# Fitting a Helical Minibinder to an L,D-Transpeptidase Domain

How does a small protein grip a surface where aromatic rings lie among charged side chains, mostly on loops? It has to cover the rings without leaving a buried charge unpaired. That was the problem posed by our target, a bacterial L,D-TPase catalytic domain-containing protein.

The target sequence: MSRRSMMVGAAAGLAGCSAGPQVYTGPQVTRIQVFKGQRRMQLLHNNALLKEYGFQLGFTPEGHKVHEGDGRTPEGAYLIDRRNPNSRFHLSLGISYPNSNDVAYARSQGLDPGGDIFIHGTPDRWVGQTDWTWGCIAISNDEMDEVYQMVQTGTLVTIYA

The starting binder, 63 residues long: MLTYDQFRAYLRRQVPDKSDEELDALAARLYGSYEDWRDQRIENGASPDDIAPDAEALRAAEQ

Predicted starting complex, target first:
């Protein structure tokens, strides 16, 4: 009886009692860096790069999100604050947009800052489409399987232009 | 939920600098992602009446 087999038994990354992708056993992801212009999302353990992914953004891919419906992806410092294993986009990790600065700016313009910004997978009908979201960061479903196993709530996410 | 024509009008306001041809192509491509995005918002507890594109159409209909 393998301890590894029992320790990896959950559907979302532990084998055994649940189906799912491989359990992540590497170093903790302590921060995520997203470079919108370069189209690179990096998962880091402190200063060590663990993984890097390309992605698609909202339909207005340049500039910081100001309001709900603008199709922009946020820029700034956030946290992963939700996990959804039953997402319509395969799997989702919630980003804590809007932060207090985002709220203040949107309110100063008389606007609703919006919310519900996620890193998530890509349904089949969007595969190959450029910048198809409303502000979320979309990666392939296989990539999202890996990211979902590696990343916990509380992880710092910094999104750069 | 918006009709396609209401959705296209909304997109014009979001991307006012697009040509009519560019807007037509964008609207055709994005109407499905609007549906998926709207459904996600509702699953996360948003009222349909509070989702920005849909809320604008409701306010216009109250004229």
């Amino acid at each position: 009886m393998s301890r590894r087999s029992m320790m990896v038994g959950a559907a979302a990354g532990l084998a055994g009692c649940s189906a799912g992708p491989q359990v992540y056993t590497g170093p903790q992801v302590t921060r995520i860096q997203v470079f919108k212009g370069q189209r690179r999302m990096q998962l880091l353990h402190n200063n060590a790069l663990l993984k890097e992914y390309g992605f698609q953004l909202g339909f207005t891919p340049e500039g910081h999100k100001v309001h709900e419906g603008d199709g922009r992806t946020p820029e700034g410092a956030y946290l992963i604050d939700r996990r959804n294993p039953n997402s319509r986009f395969h799997l989702s990790l919630g980003i804590s947009y809007p932060n207090s600065n985002d709220v203040a700016y949107a309110r100063s313009q008389g606007l609703d800052p919006g919310g519900d910004i996620f890193i998530h997978g890509t349904p089949d009908r969007w595969v190959g489409q450029t910048d198809w979201t409303w502000g979320c960061i979309a990666i392939s479903n296989d990539e999202m399987d890996e990211v979902y196993q590696m990343v916990q709530t509380g992880t710092l996410v910094t999104i750069y232009a | 939920m918006l009709t396609y024509d209401q959705f296209r009008a909304y997109l014009r306001r979001q991307v006012p600098d697009k040509s009519d041809e560019e807007l037509d192509a964008l609207a055709a491509r994005l109407y499905g992602s609007y549906e998926d995005w709207r459904d996600q918002r509702i699953e996360n507890g948003a009222s349909p009446d509070d989702i920005a594109p849909d809320a604008e159409a409701l306010r216009a209909a109250e004229q």

Nothing here was measured at the bench: every structure and outcome was a computed prediction. In each round, a script edited the best binder so far, which I'll call the parent.

## Along the central helix

Round 1 tried Leu30→Pro and Glu43→Lys, and the call was that predicted binding fell sharply. On the binder's central helix, helix 2, Leu30 had rested against target Phe59 and Trp132, while Glu43 formed a salt bridge with target Arg88. The variant could not be placed reliably. Proline may have distorted the helix, and lysine may have repelled the arginine.

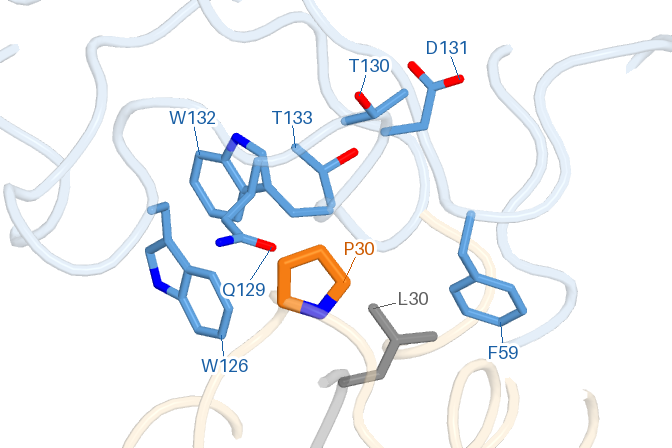
Leu30→Pro near target Phe59 and Trp132, with the old side chain gray, the new one orange and target residues blue. In every panel, a dashed line is a polar contact in that particular model; some don't hold up in repeat predictions, and the text doesn't count them.

Relative to the parent, round 2's Tyr10→Leu and Asp39→Trp weakened the modelled association. Tyr10, on helix 1, had touched target Trp134 and hydrogen-bonded to the Gly69 backbone; Asp39 had paired with target Arg88. Trading that acid for a bulky ring may have hurt, but the pose was uncertain and neither edit was tested alone.

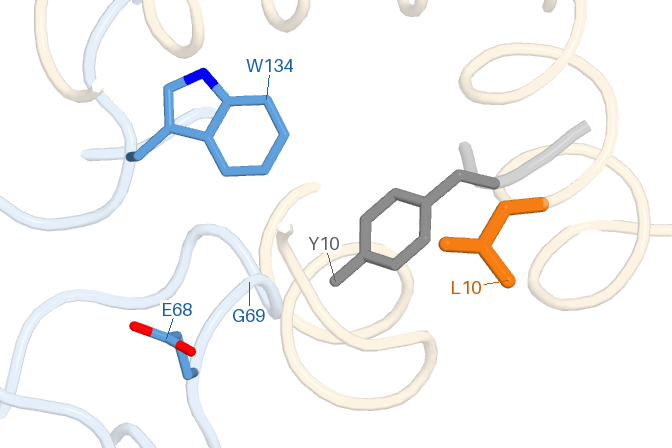
Tyr10→Leu beside target Glu68, Gly69 and Trp134.

Checked in silico, Ser33→His and Trp37→Tyr looked like a downgrade in round 3. Ser33 had nestled against target Trp126 and Trp132, hydrogen-bonding to the Trp132 backbone and to Trp134. Trp37 had leaned on target Glu68 and Trp134. No dependable pose emerged, though I suspect histidine was too large for serine's niche.

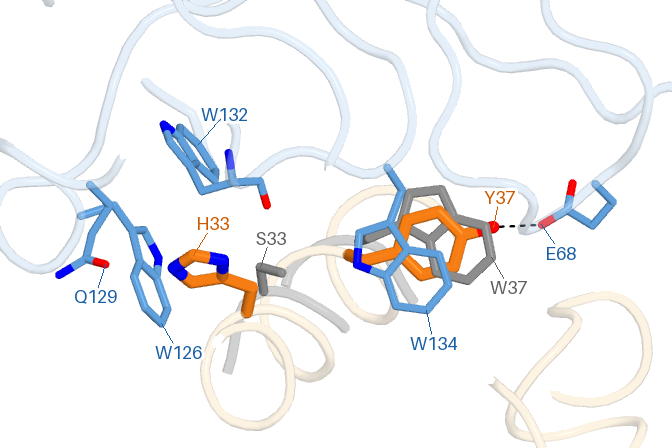
Ser33→His and Trp37→Tyr among target Glu68, Trp126, Trp132 and Trp134.

## Around the target's charged loops

The predicted outcome of round 4, Asp39→Glu with Ala52→Gly, was a large gain in binding. Glu39 still lay against target Arg88, but without the salt bridge. On helix 3, Gly52 only grazed target Glu68, losing alanine's backbone hydrogen bond, while binder Trp37 gained contact with target Gly69. These contacts don't readily explain so large a gain. Both edits went forward in the new parent.

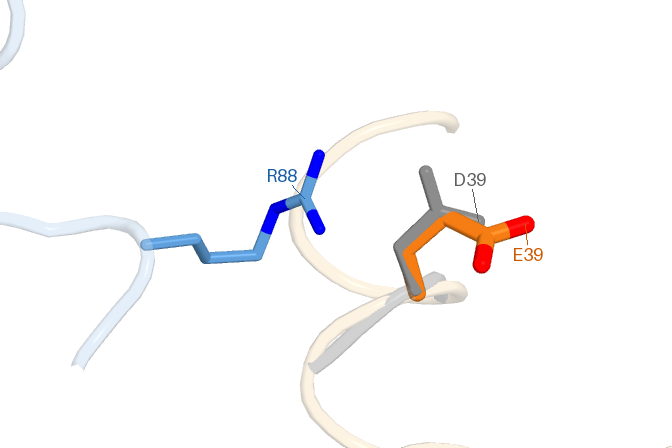
Asp39→Glu beside target Arg88.

For round 5's Trp37→Asp, Arg41→Asn and Glu43→Gln, the call was a steep drop in computed binding. Arg41 had formed salt bridges with target Glu68 and Asp116, and Glu43 with target Arg88. The edits removed those charges and replaced a ring beside target Glu68 with an acid, plausibly explaining why no convincing complex formed.

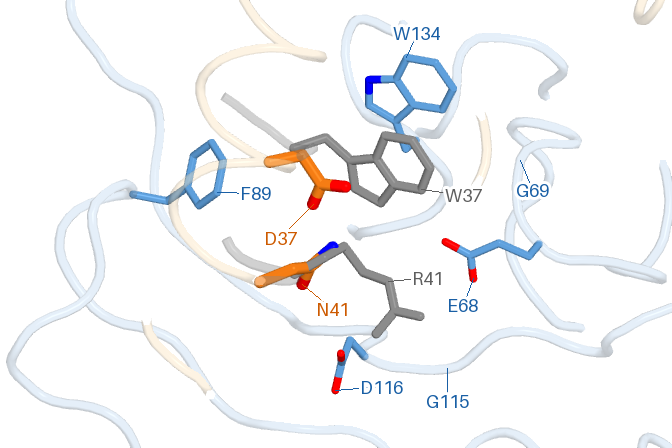
Trp37→Asp and Arg41→Asn near target Glu68, Asp116 and Trp134.

Against the parent, Arg29→Glu, Leu30→Glu and Asn44→Asp greatly weakened the predicted association in round 6. Arg29 had hydrogen-bonded to the backbone of target Thr130, and Asn44 had touched target Asp116. With the pose unresolved, I can only infer that acids suited neither Leu30's greasy patch nor a spot facing an aspartate.

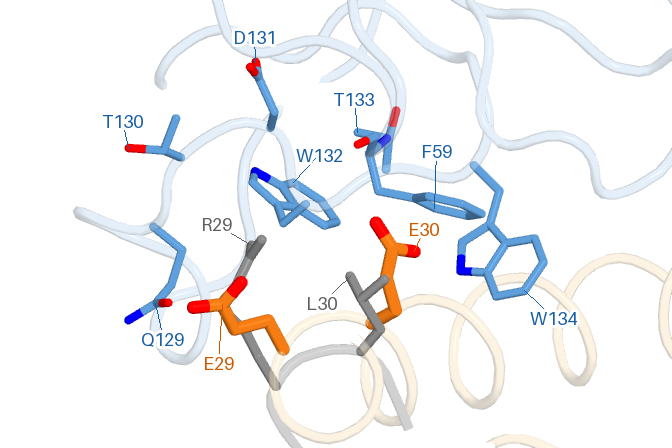
Leu30→Glu and Arg29→Glu near target Phe59, Thr130 and Trp132.

## Over the aromatic patches

Round 7 checked Gln14→Tyr, Gln40→Glu and Gly52→Lys in silico, and they looked like a major downgrade. Gln14 had hydrogen-bonded to target His67, Gln40 had covered target Phe89 and Phe118, and Gly52 had skimmed target Glu68. The variant found no clear placement. Burying a charge against those phenylalanines was one possible cost.

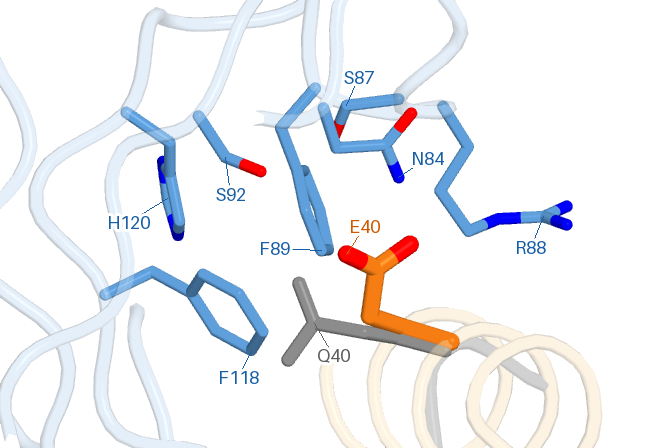
Gln40→Glu near target Phe89, Phe118 and His120.

The outcome of Phe7→Arg, Tyr10→Arg and Asn44→Met, in round 8, was a heavy loss of predicted binding. Both helix 1 rings had contacted target Trp134, and Asn44 had met target Asp116. Flexible, charged arginines may have disrupted that aromatic packing, although the new pose was too uncertain to tell.

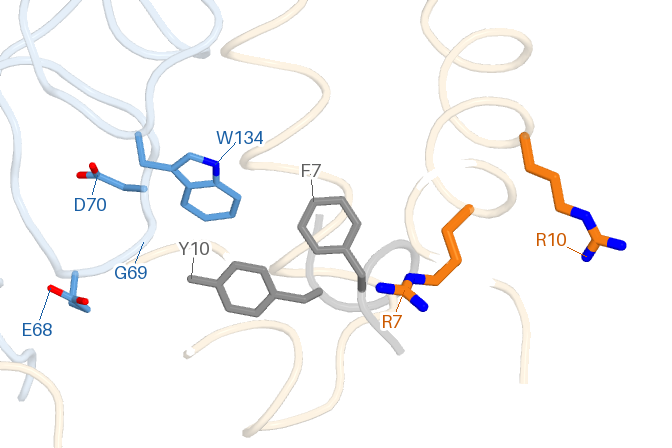
Tyr10→Arg and Phe7→Arg near target Gly69 and Trp134.

Round 9 brought Ser33→Asn, Glu39→Arg and Gln40→Tyr, and the model called binding far down. Its pose was unreliable, but each edit offered a possible cause: asparagine crowding the target's tryptophans, arginine facing target Arg88, and tyrosine overfilling glutamine's place on target Phe89 and Phe118.

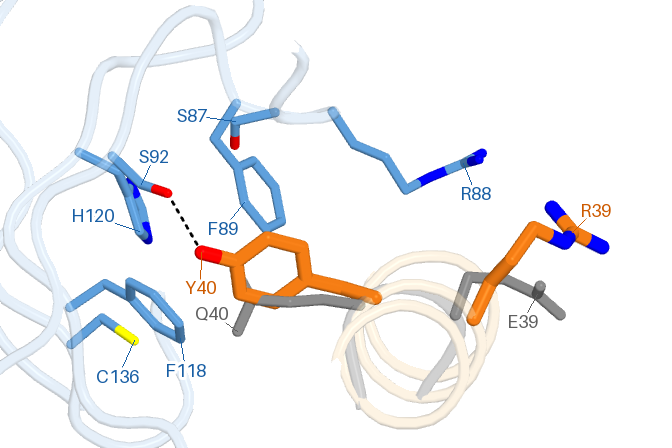
Gln40→Tyr and Glu39→Arg near target Arg88, Phe89 and Phe118.

Compared with the parent, round 10's Glu35→Gln and Trp37→Tyr weakened the computed association. Position 35 made no lasting target contact before or after. Tyr37 stayed on target Trp134 and hydrogen-bonded to Glu68, as did the backbone of binder Gly52, but tryptophan's packing against target Glu68 and Gly69 was gone. The broader ring was probably worth more than the added hydrogen bonds.

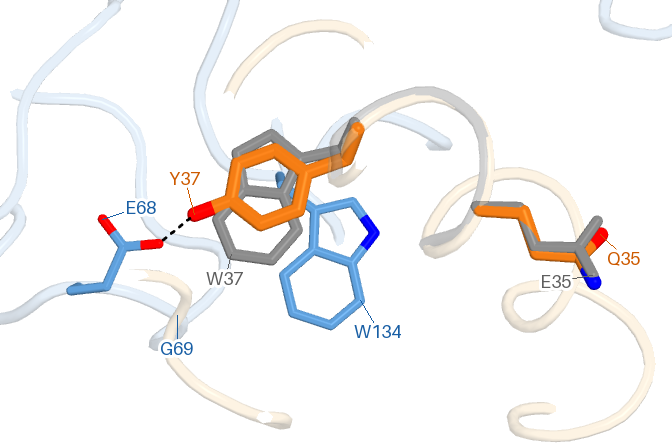
Trp37→Tyr and Glu35→Gln, with target Glu68, Gly69 and Trp134.

In round 11, Tyr34→Ala and Glu43→Gln looked, in silico, like a severe downgrade. Tyr34 had pressed against target Trp134, and Glu43 had balanced target Arg88. Alanine lacks the ring and glutamine the charge, so either could explain the lack of a credible pose.

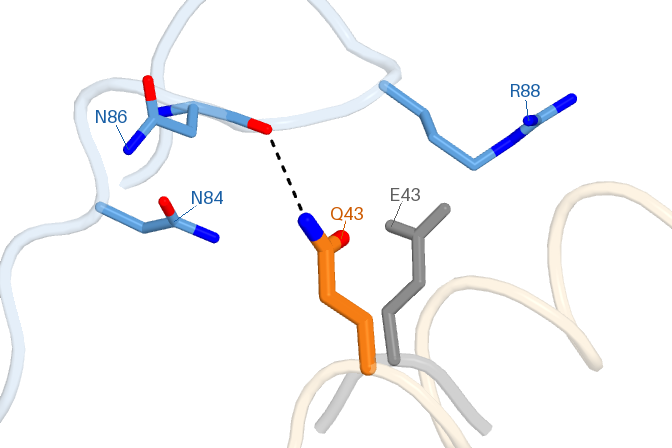
Glu43→Gln near target Asn84, Asn86 and Arg88.

Round 12's Val15→Tyr, Asp36→Trp and Asn44→Arg produced a large loss of modelled binding. Val15, in a binder loop, had only brushed target Thr60, and Asn44 had adjoined target Asp116. Asp36 had sat on target Phe89, pairing with Arg88 and Arg125. Losing that acid is my main suspect, though no trustworthy pose confirmed it.

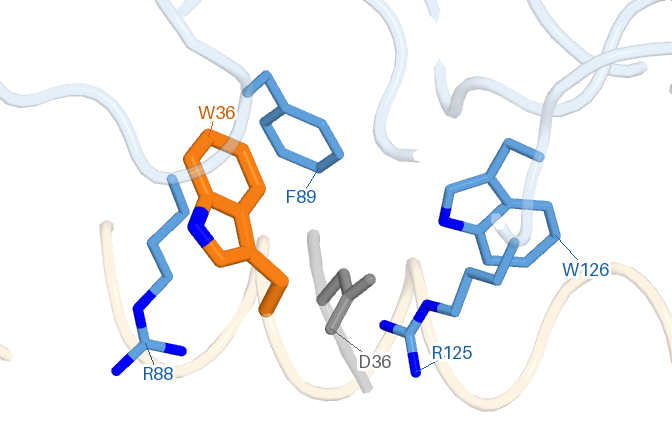
Asp36→Trp among target Arg88, Phe89, Arg125 and Trp126.

## The binder's outer surface and the tryptophan cluster

The call for round 13's Gln6→Arg, Glu35→Gln and Glu62→Arg was that predicted binding went up. None of these positions, one on each helix, held a steady target contact before or after, so contacts don't explain it. All three made the binder less negative, which might have suited the target's acidic loops. This became the parent.

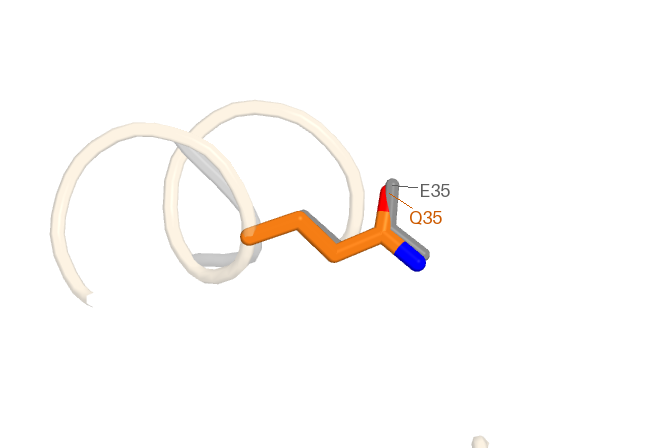
Glu35→Gln, with no target residue close enough to draw.

Relative to that parent, Tyr10→Trp, Leu30→Phe and Trp37→Val greatly weakened the expected association in round 14. The complex was poorly defined. Larger rings may have crowded target Gly69 and Phe59, where Tyr10 and Leu30 had sat, while valine probably couldn't match Trp37's reach across target Glu68, Gly69 and Trp134.

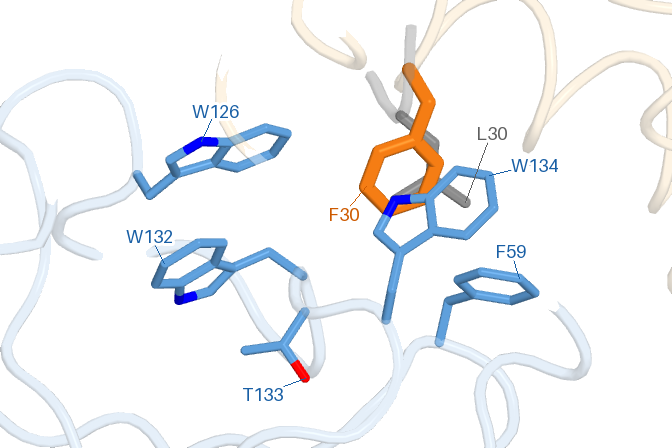
Leu30→Phe near target Phe59, Trp132 and Trp134.

Round 15 put Tyr10→Thr and Gln14→Leu through the computation, and they looked like an upgrade. Thr10 gave up tyrosine's contacts with target Gly69 and Trp134, while Leu14 settled onto Gly69, which glutamine had only grazed. Binder Leu26 replaced Leu11 against target Phe59, binder Leu30 reached target Trp134, and binder Arg29 added a hydrogen bond to the target's Asp131 backbone. That repacking apparently outweighed the lost ring, and both edits were kept.

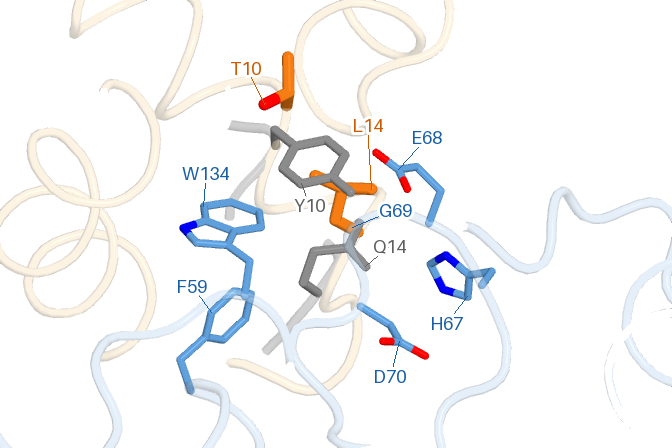
Gln14→Leu and Tyr10→Thr near target Phe59, Gly69 and Trp134.

The predicted outcome of round 16, Ser33→Val with Glu39→Phe, was a large loss of binding. No reliable pose remained. Valine has no hydroxyl to offer target Trp132 and Trp134, and phenylalanine no charge to attract target Arg88. Either may have mattered.

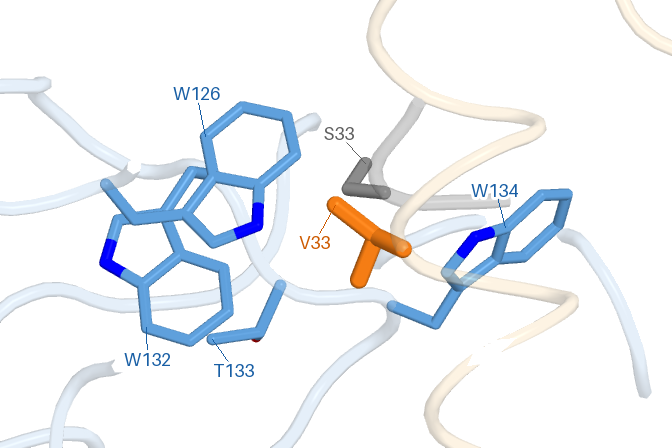
Ser33→Val among target Trp126, Trp132 and Trp134.

For round 17's Arg29→Leu, Tyr34→Phe and Pro53→Val, the call was much weaker predicted binding. Arg29 had hydrogen-bonded to the target backbone at Thr130 and Asp131, which leucine's side chain cannot do. Tyr34 and Pro53 had both flanked target Trp134. With the placement in doubt, I couldn't divide the blame.

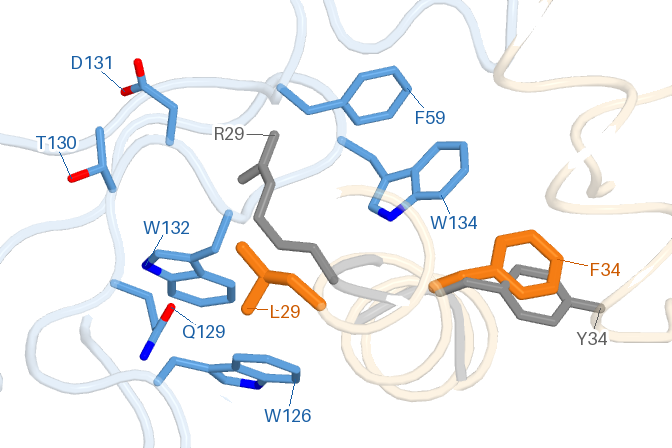
Arg29→Leu and Tyr34→Phe near target Thr130, Asp131 and Trp134.

## The whole interface

The best design came from round 15 and was predicted to bind far better than the start. It carried Gln6→Arg, Tyr10→Thr, Gln14→Leu, Glu35→Gln, Asp39→Glu, Ala52→Gly and Glu62→Arg.

Its sequence: MLTYDRFRATLRRLVPDKSDEELDALAARLYGSYQDWREQRIENGASPDDIGPDAEALRAARQ

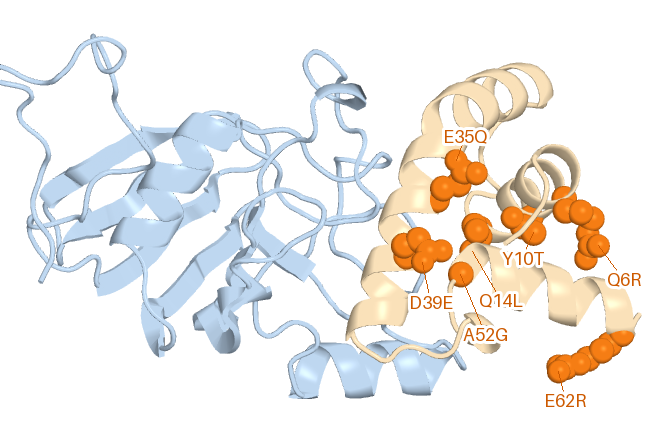
The final complex, with the target pale blue, the binder pale orange and side chains that differ from the start as orange spheres.

So what does this target want? Edits always came in groups, so these lessons are inferences. The predictions favored an interface carried by helix 2, with a small hydroxyl side chain, Ser33, among the target's tryptophans. They favored surrounding target Trp134 with binder Phe7, Leu30, Tyr34, Trp37 and Pro53, covering target Phe59 with aliphatic side chains, and setting Leu14 on target Gly69 alongside a small residue at binder position 10.

Around that core, they favored matched polar chemistry: binder Asp36 at target Arg125, glutamates at 39 and 43 near target Arg88, Arg41 between target Glu68 and Asp116, Arg29 on the target's backbone, and neutral amides at 40 and 44 by target Phe118. Glycine at 52 and a less negative outer surface also accompanied predicted gains.

They disfavored designs with anything larger at binder position 33, anything smaller at 37, a proline, acid or aromatic ring at 30, or like charges facing each other across the interface.